The binder covers a largely hydrophobic surface of an aminopeptidase from a Caldilineaceae bacterium, made up of an exposed β-strand and the helices beside it. Every structure and binding outcome described here is calculated, and none is measured.

Target sequence: MSTEFDQKLQTYADLIVKVGLNVQPGQRLLIARASIPSAPLIREIAKAAYKAGARFVDVMWGDEQLQLIRLQHAPRDSFAEYPTWHVHGKLEYLERSDALLGSFIIPSLMKMPPAILRWGRHISSACWAAKA

Starting binder, a 70-residue minibinder: MKKYFRLEIRLPLENENGDLDFFEASMANASDKSEEELDEIVKSFEKIVKKHFGDDVPVIVSLNFYDDDD

Predicted complex (target, then binder):
Amino acid sequence: MSTEFDQKLQTYADLIVKVGLNVQPGQRLLIARASIPSAPLIREIAKAAYKAGARFVDVMWGDEQLQLIRLQHAPRDSFAEYPTWHVHGKLEYLERSDALLGSFIIPSLMKMPPAILRWGRHISSACWAAKA
Amino acid sequence: MKKYFRLEIRLPLENENGDLDFFEASMANASDKSEEELDEIVKSFEKIVKKHFGDDVPVIVSLNFYDDDD
């Protein structure tokens, strides 16, 4: 029997896959950003995508702890570094008319600075603009 | 290649400890639907979210179209 939490995750996954993404049979899905704590929801999204007829679901995981380590220890002049293979991977999905999902968790107990919210939208827009 | 739409939403999600977090999602896909048809899907999405979580839940919905250059 599913818990109430598992049922909420399934509801979110169905909403995201069926309505938001509108995944079609034969497409792939790239979950281009997913935080480690969101893994239970990401797994439900993958299940829902396969039930909708997706051929393949892939995930690019991010770890907020790893980002903190970079901010604390990396050379100051390195923060412009961005791994361009992430962009090329997203472009491969776009070129085949596949679905993309970007996501992150915002903890309610911590104030989210406006730059973090804009950062998510900005990165997504920049990747699309770079293809053009 | 088909035109792309993008939908963005912030969904409340209780974690396993009972704390309230938010799941932010940016959803993009190719579609052959008209702008009017996609707008109805967005309205339906908003309605379903508010049914489950109440009218006060912050929902950010936007619809954008992109052409394929290659």

In the starting model, the binder's second strand pairs with the target through backbone hydrogen bonds from binder F22, E24, S26 and A28 to target I106, F104, G102 and L100, respectively. The binder's first strand and helix lie against the target's N-terminal helix. Each trial mutates the reference, meaning the best design so far.

Trial 1 makes A25→N in the pairing strand, where the alanine only grazes target L101, G102 and S103. The variant is predicted to bind much more tightly and becomes the reference. N25 hydrogen-bonds to target Y12, S103 and the G102 backbone, and rests against I16. The amide probably fills space that alanine leaves empty while satisfying polar groups on both the target's helix and its strand.

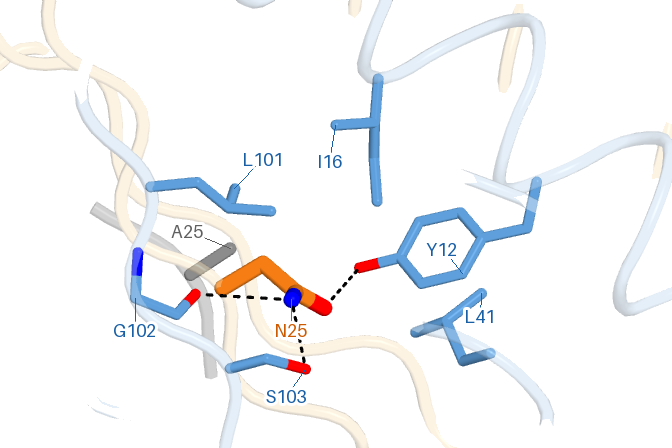
A25→N beside target Y12, I16, G102 and S103, with the old side chain gray, the new one orange and the target's residues blue. The close-ups each come from a single predicted structure, whose polar contacts are dashed; the description keeps to bonds found in a majority of the models.

Trial 2 tests M27→F, replacing a methionine that sits against target I16, G20 and L21. The mutation is predicted to weaken binding greatly. F27 keeps those neighbors and adds target L101, but binder N25 loses contact with target I16. A rigid ring may crowd a hollow that the flexible methionine fits.

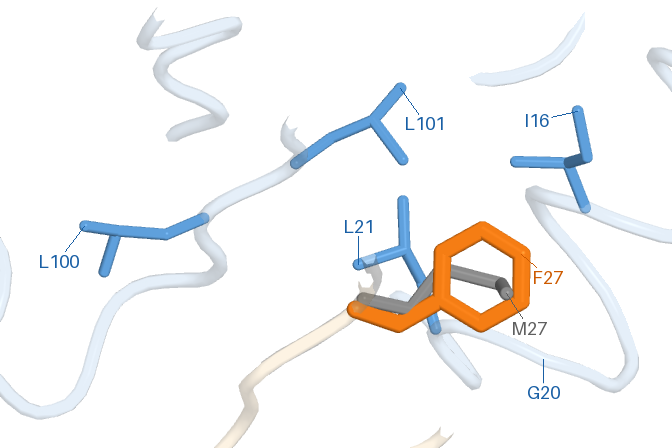
M27→F among target I16, G20, L21 and L101.

In trial 3, V49→H alters a residue of the binder's helix that lies at the margin of target L15. This design is predicted to bind far worse. Histidine makes similarly faint contact, yet the binder shifts and its L20 loses a backbone hydrogen bond to target S108. The larger, polar ring may disturb the binder's own packing.

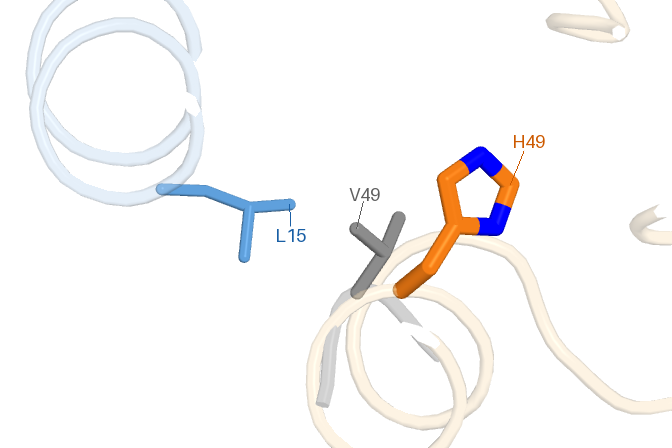
V49→H near target L15.

Trial 4 introduces F22→L, where the phenylalanine pairs with the backbone of target I106 and lies against I106 and S108. Predicted binding is essentially unchanged, and the reference stays. Leucine preserves the pairing and touches target I106 and L109, which suggests that an aromatic ring is unnecessary here.

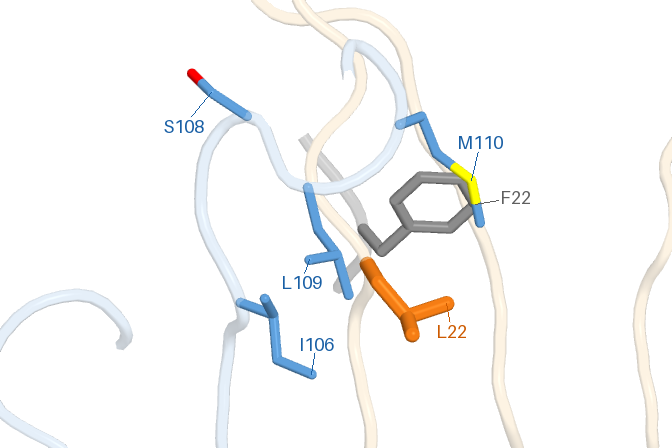
F22→L beside target I106, S108 and L109.

Trial 5 makes A28→F at an alanine that pairs with target L100 and contacts W128. The variant is predicted to bind more weakly. F28 retains the backbone bond and meets target L94 and L100, while binder Y4 loses its contacts with target L94, S97 and D98. The ring appears to displace that tyrosine.

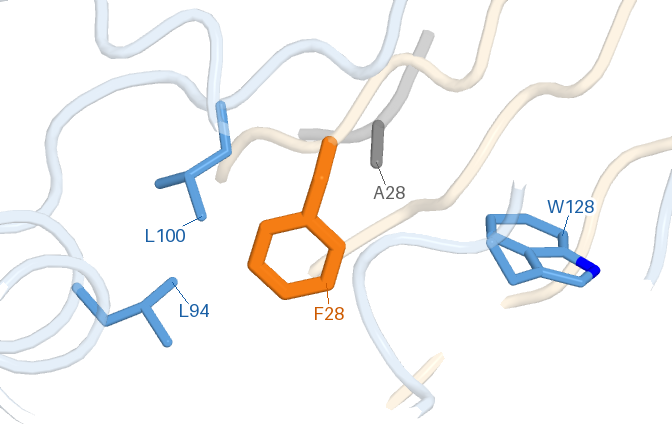
A28→F among target L94, L100 and W128.

Trial 6 tests L11→I in the binder's first strand, where leucine leans on target Y12. It is predicted to weaken binding sharply. Isoleucine still reaches Y12, but the binder moves, and its I9, L13 and F23 lose contacts with target Y12, F5 and L9, respectively. The fit seems sensitive to side-chain shape even when hydrophobicity is conserved.

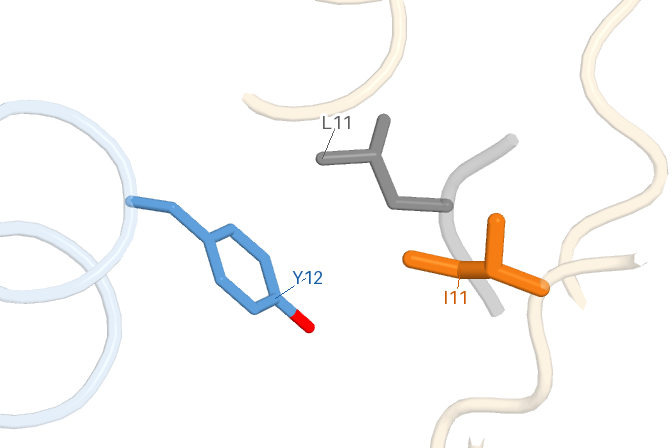
L11→I against target Y12.

Trial 7 combines L11→F + F23→Y + A28→S + N29→F. In the reference, L11 contacts target Y12, F23 contacts target F5, L9, L41 and I105, and A28 meets target L100 and W128. N29 hydrogen-bonds to target Q27 and the backbone of L21 and N22. The combination is predicted to bind worse. F11 keeps its partner, but Y23 loses target F5, S28 loses target W128, and F29 forms none of the asparagine's hydrogen bonds. Those lost bonds are a plausible cost, although no mutation is isolated.

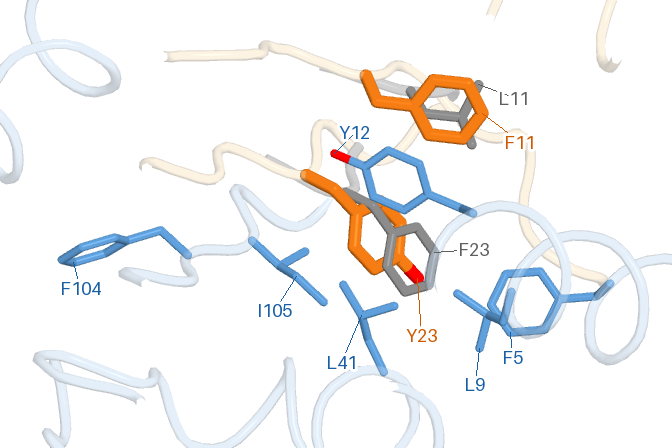
F23→Y and L11→F with target F5, L9, Y12, L41 and I105.

Trial 8 applies K2→N + Y4→L + F22→V + F23→M. K2 brushes target S97, and Y4 touches target L94, S97 and W128 while bonding to the D98 backbone. F22 and F23 lie against target I106 and I105, respectively, among other neighbors. The design is predicted to bind far more weakly. It has no reliably modelled placement, so new contacts cannot be assigned. Removing three aromatic side chains together may strip away too much packing.

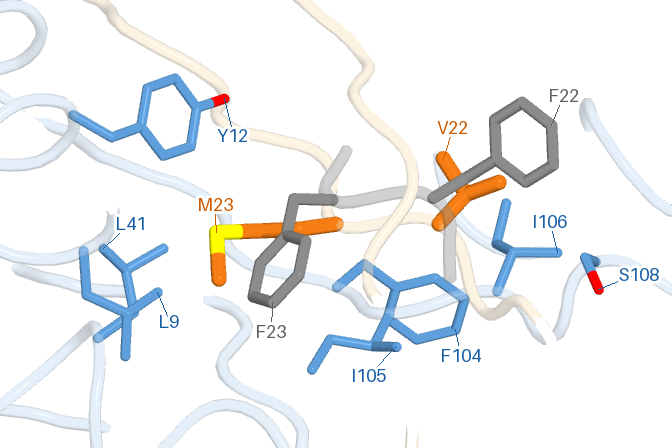
F23→M and F22→V overlaid on the reference pose, near target L9, L41, I105 and I106.

In trial 9, I41→V shortens a helix residue that just reaches target V19. The variant is predicted to bind about as well as the reference and is not retained. Valine makes the same marginal contact, so the missing carbon probably contributes little.

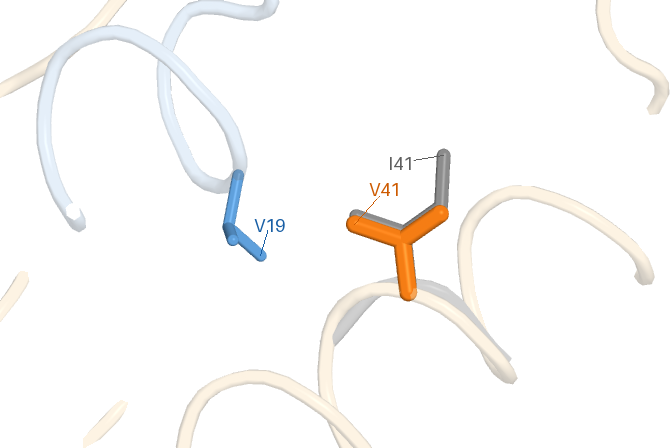
I41→V near target V19, with the old binder overlaid on the new pose.

Trial 10 combines F22→L + E24→M + N29→S + F45→Y. F22 rests on target I106, E24 forms a salt bridge with target R121, N29 bonds to target L21, N22 and Q27, and F45 covers target L15, V19 and G20. Together the mutations are predicted to weaken binding substantially. Strand pairing persists at L22 and M24, and Y45 keeps the same neighbors, but the salt bridge and the bond to target N22 disappear. Since F22→L alone is neutral, the cost probably involves the other mutations, possibly through the lost charge pair.

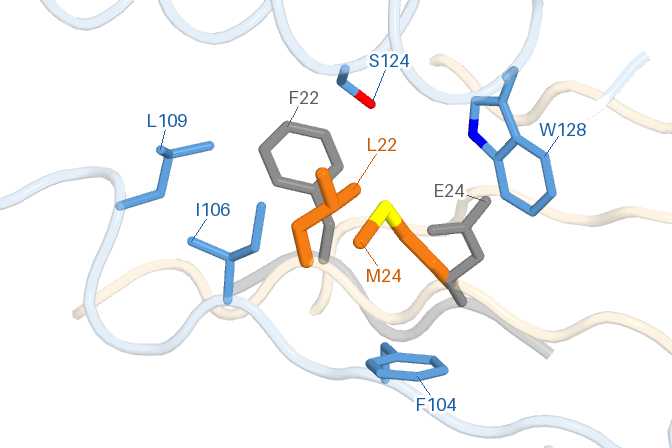
E24→M and F22→L near target F104, I106 and L109, with the old binder overlaid on the new pose.

Trial 11 makes F5→I in the binder's first strand, where the ring skims target G20 and L21. The mutation is predicted to leave binding much as it is, and the reference is kept. Isoleucine has no consistent target contact, implying that the phenylalanine's light touch adds little.

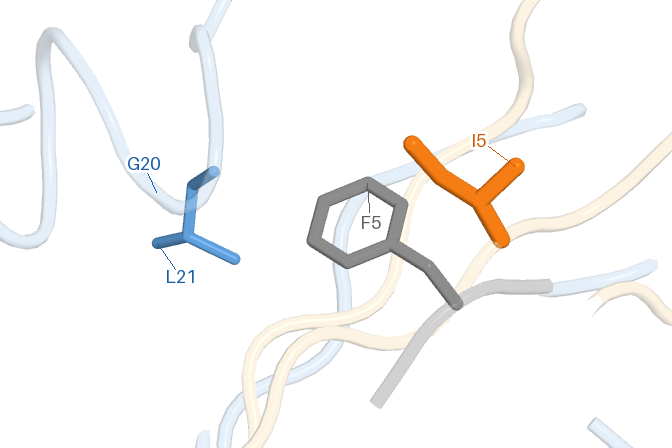
Binder F5→I near target G20 and L21.

Trial 12 tests F65→Y in the binder's third strand, at a residue with no persistent target contact. The two designs are predicted to bind about equally, so the reference stands. Tyrosine also stays clear of the target, and its hydroxyl apparently finds no partner there.

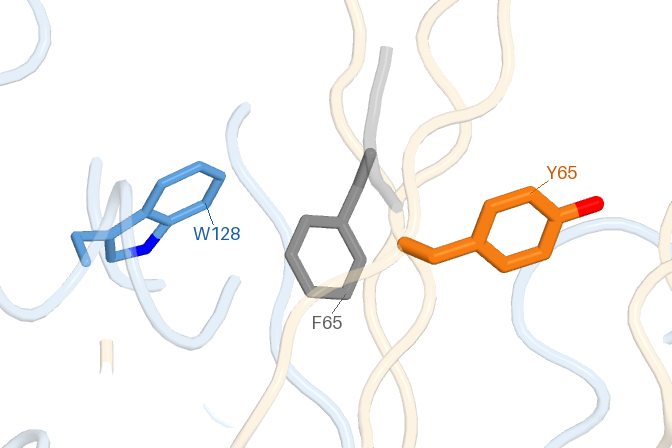
F65→Y with target W128.

Trial 13 makes A28→L, again at the alanine next to target L100 and W128. This variant is predicted to bind much worse. No dependable complex emerges. Taken with A28→F, the result suggests limited room for bulky side chains, although the contacts do not explain why leucine fares worse than phenylalanine.

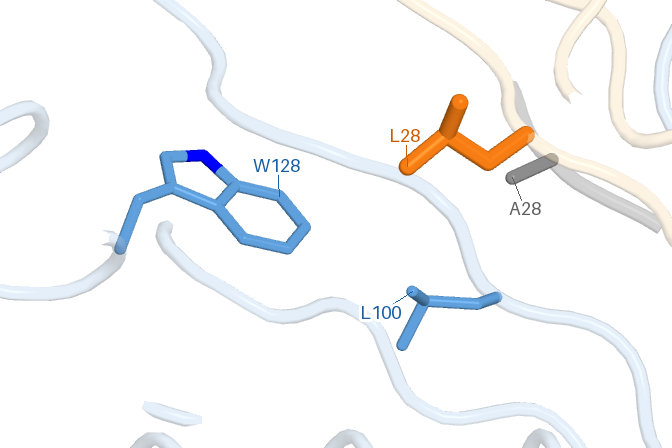
A28→L with target L100 and W128.

Trial 14 applies Y4→F + I9→E + S26→T + D67→Y. Y4 bonds to the target D98 backbone and touches L94, S97 and W128, while I9 contacts target Y12. S26 pairs with target G102, and D67 grazes target A132. The set is predicted to bind much more weakly. F4 retains only target W128, T26 keeps the pairing, and Y67 has no stable contact. E9 hydrogen-bonds to target Y12, but binder N25 loses its packing against target Y12 and I16. The missing hydroxyl and the new charge beside a hydrophobic patch are both possible causes.

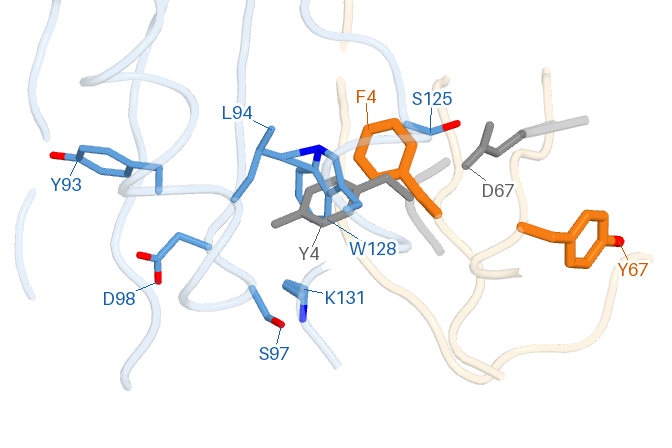
Y4→F and D67→Y with target L94, S97, D98, W128 and K131.

Trial 15 combines F5→M + E8→W + R10→V + E24→Y. Binder F5 lightly touches target G20 and L21, E8 has no regular partner, and R10 brushes target I106. E24 pairs with target F104 and forms the salt bridge to R121. The variant is predicted to bind far worse, and its position on the target is uncertain. As in trial 10, the salt bridge is removed, but the accompanying mutations prevent assigning the loss to it.

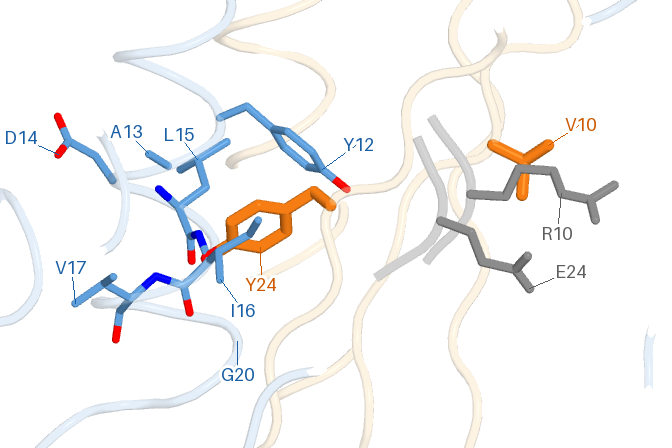
E24→Y and R10→V overlaid on the reference pose, with target Y12, L15, I16 and G20.

In trial 16, S26→M replaces the serine that pairs with the target G102 backbone. The mutation is predicted to weaken binding severely. The model yields no trustworthy arrangement of the chains. A long side chain may obstruct the close approach of the strands, though there are no contacts to confirm this.

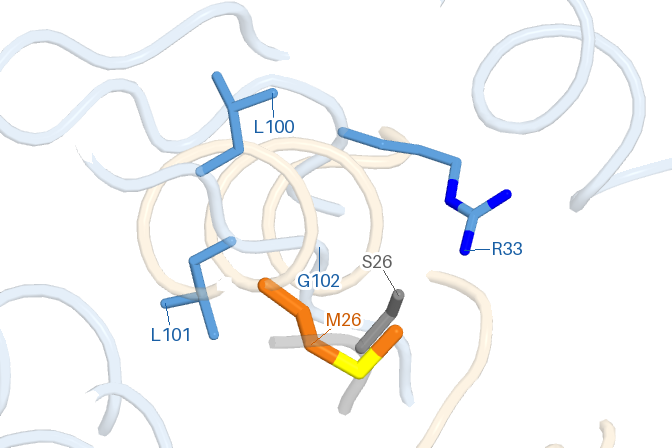
S26→M overlaid on the reference pose, near target R33, L100, L101 and G102.

Trial 17 applies F5→Y + D21→V + F22→L + S26→T. Binder F5 skims target G20 and L21, D21 lies against target I105, and F22 and S26 pair with target I106 and G102. The combination is predicted to strengthen binding and becomes the reference. Y5 hydrogen-bonds to the backbone of target G20 and L21, and V21 contacts target F5 as well as I105. L22 preserves its pairing, and T26 gains a side-chain bond to the G102 backbone. The new hydrogen bonds and the exchange of a charge for a hydrophobic group may all help. None is isolated, and S26→T also appears in the unfavorable trial 14.

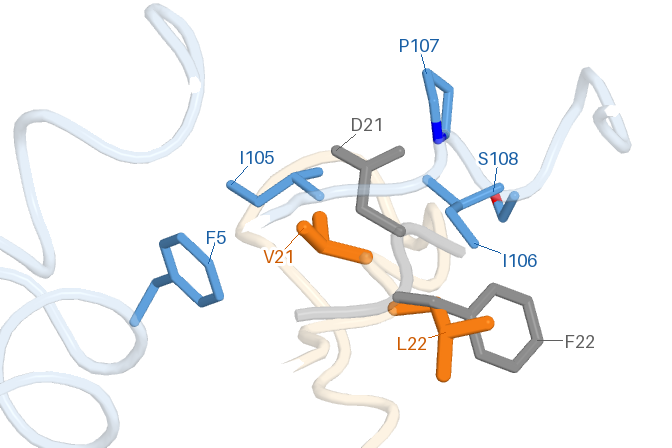
F22→L and D21→V beside target F5, I105, I106 and S108.

The best design overall is that of trial 17, carrying F5→Y + D21→V + F22→L + A25→N + S26→T. It is predicted to bind much more tightly than the starting binder, and its interface is modelled with confidence.

Final binder: MKKYYRLEIRLPLENENGDLVLFENTMANASDKSEEELDEIVKSFEKIVKKHFGDDVPVIVSLNFYDDDD

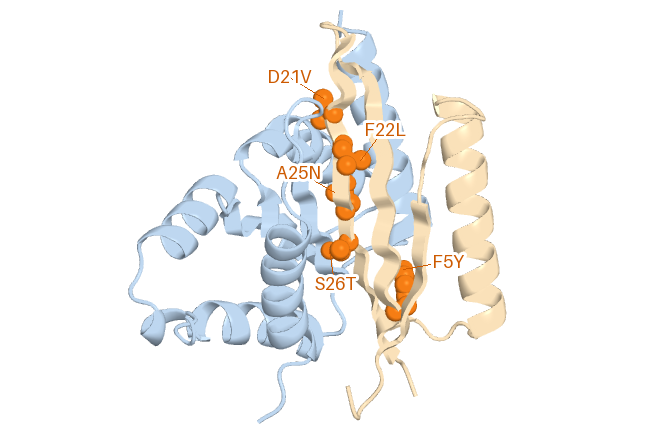
The final complex, with the target pale blue, the binder pale orange and the side chains that differ from the start as orange spheres.

For this target, the predictions favor a binder strand paired with target L100 to I106, with side chains closely fitted to the neighboring helix. The clearest preference is for asparagine at binder position 25, bridging target Y12, G102 and S103. Methionine is favored at 27, leucine at 11, valine at 49, alanine at 28 and a short hydroxyl side chain at 26. Position 22 accepts leucine or phenylalanine.

Evidence from combined mutations is less certain, but supports tyrosines at binder positions 4 and 5 to reach target backbone groups, and hydrophobic residues at 9, 21 and 23. It also supports glutamate at 24 opposite target R121 and asparagine at 29 beside target Q27. The predictions argue against bulky residues at 26 and 28, phenylalanine at 27, isoleucine at 11 and histidine at 49, while conservative changes at the peripheral positions 41 and 65 make little difference.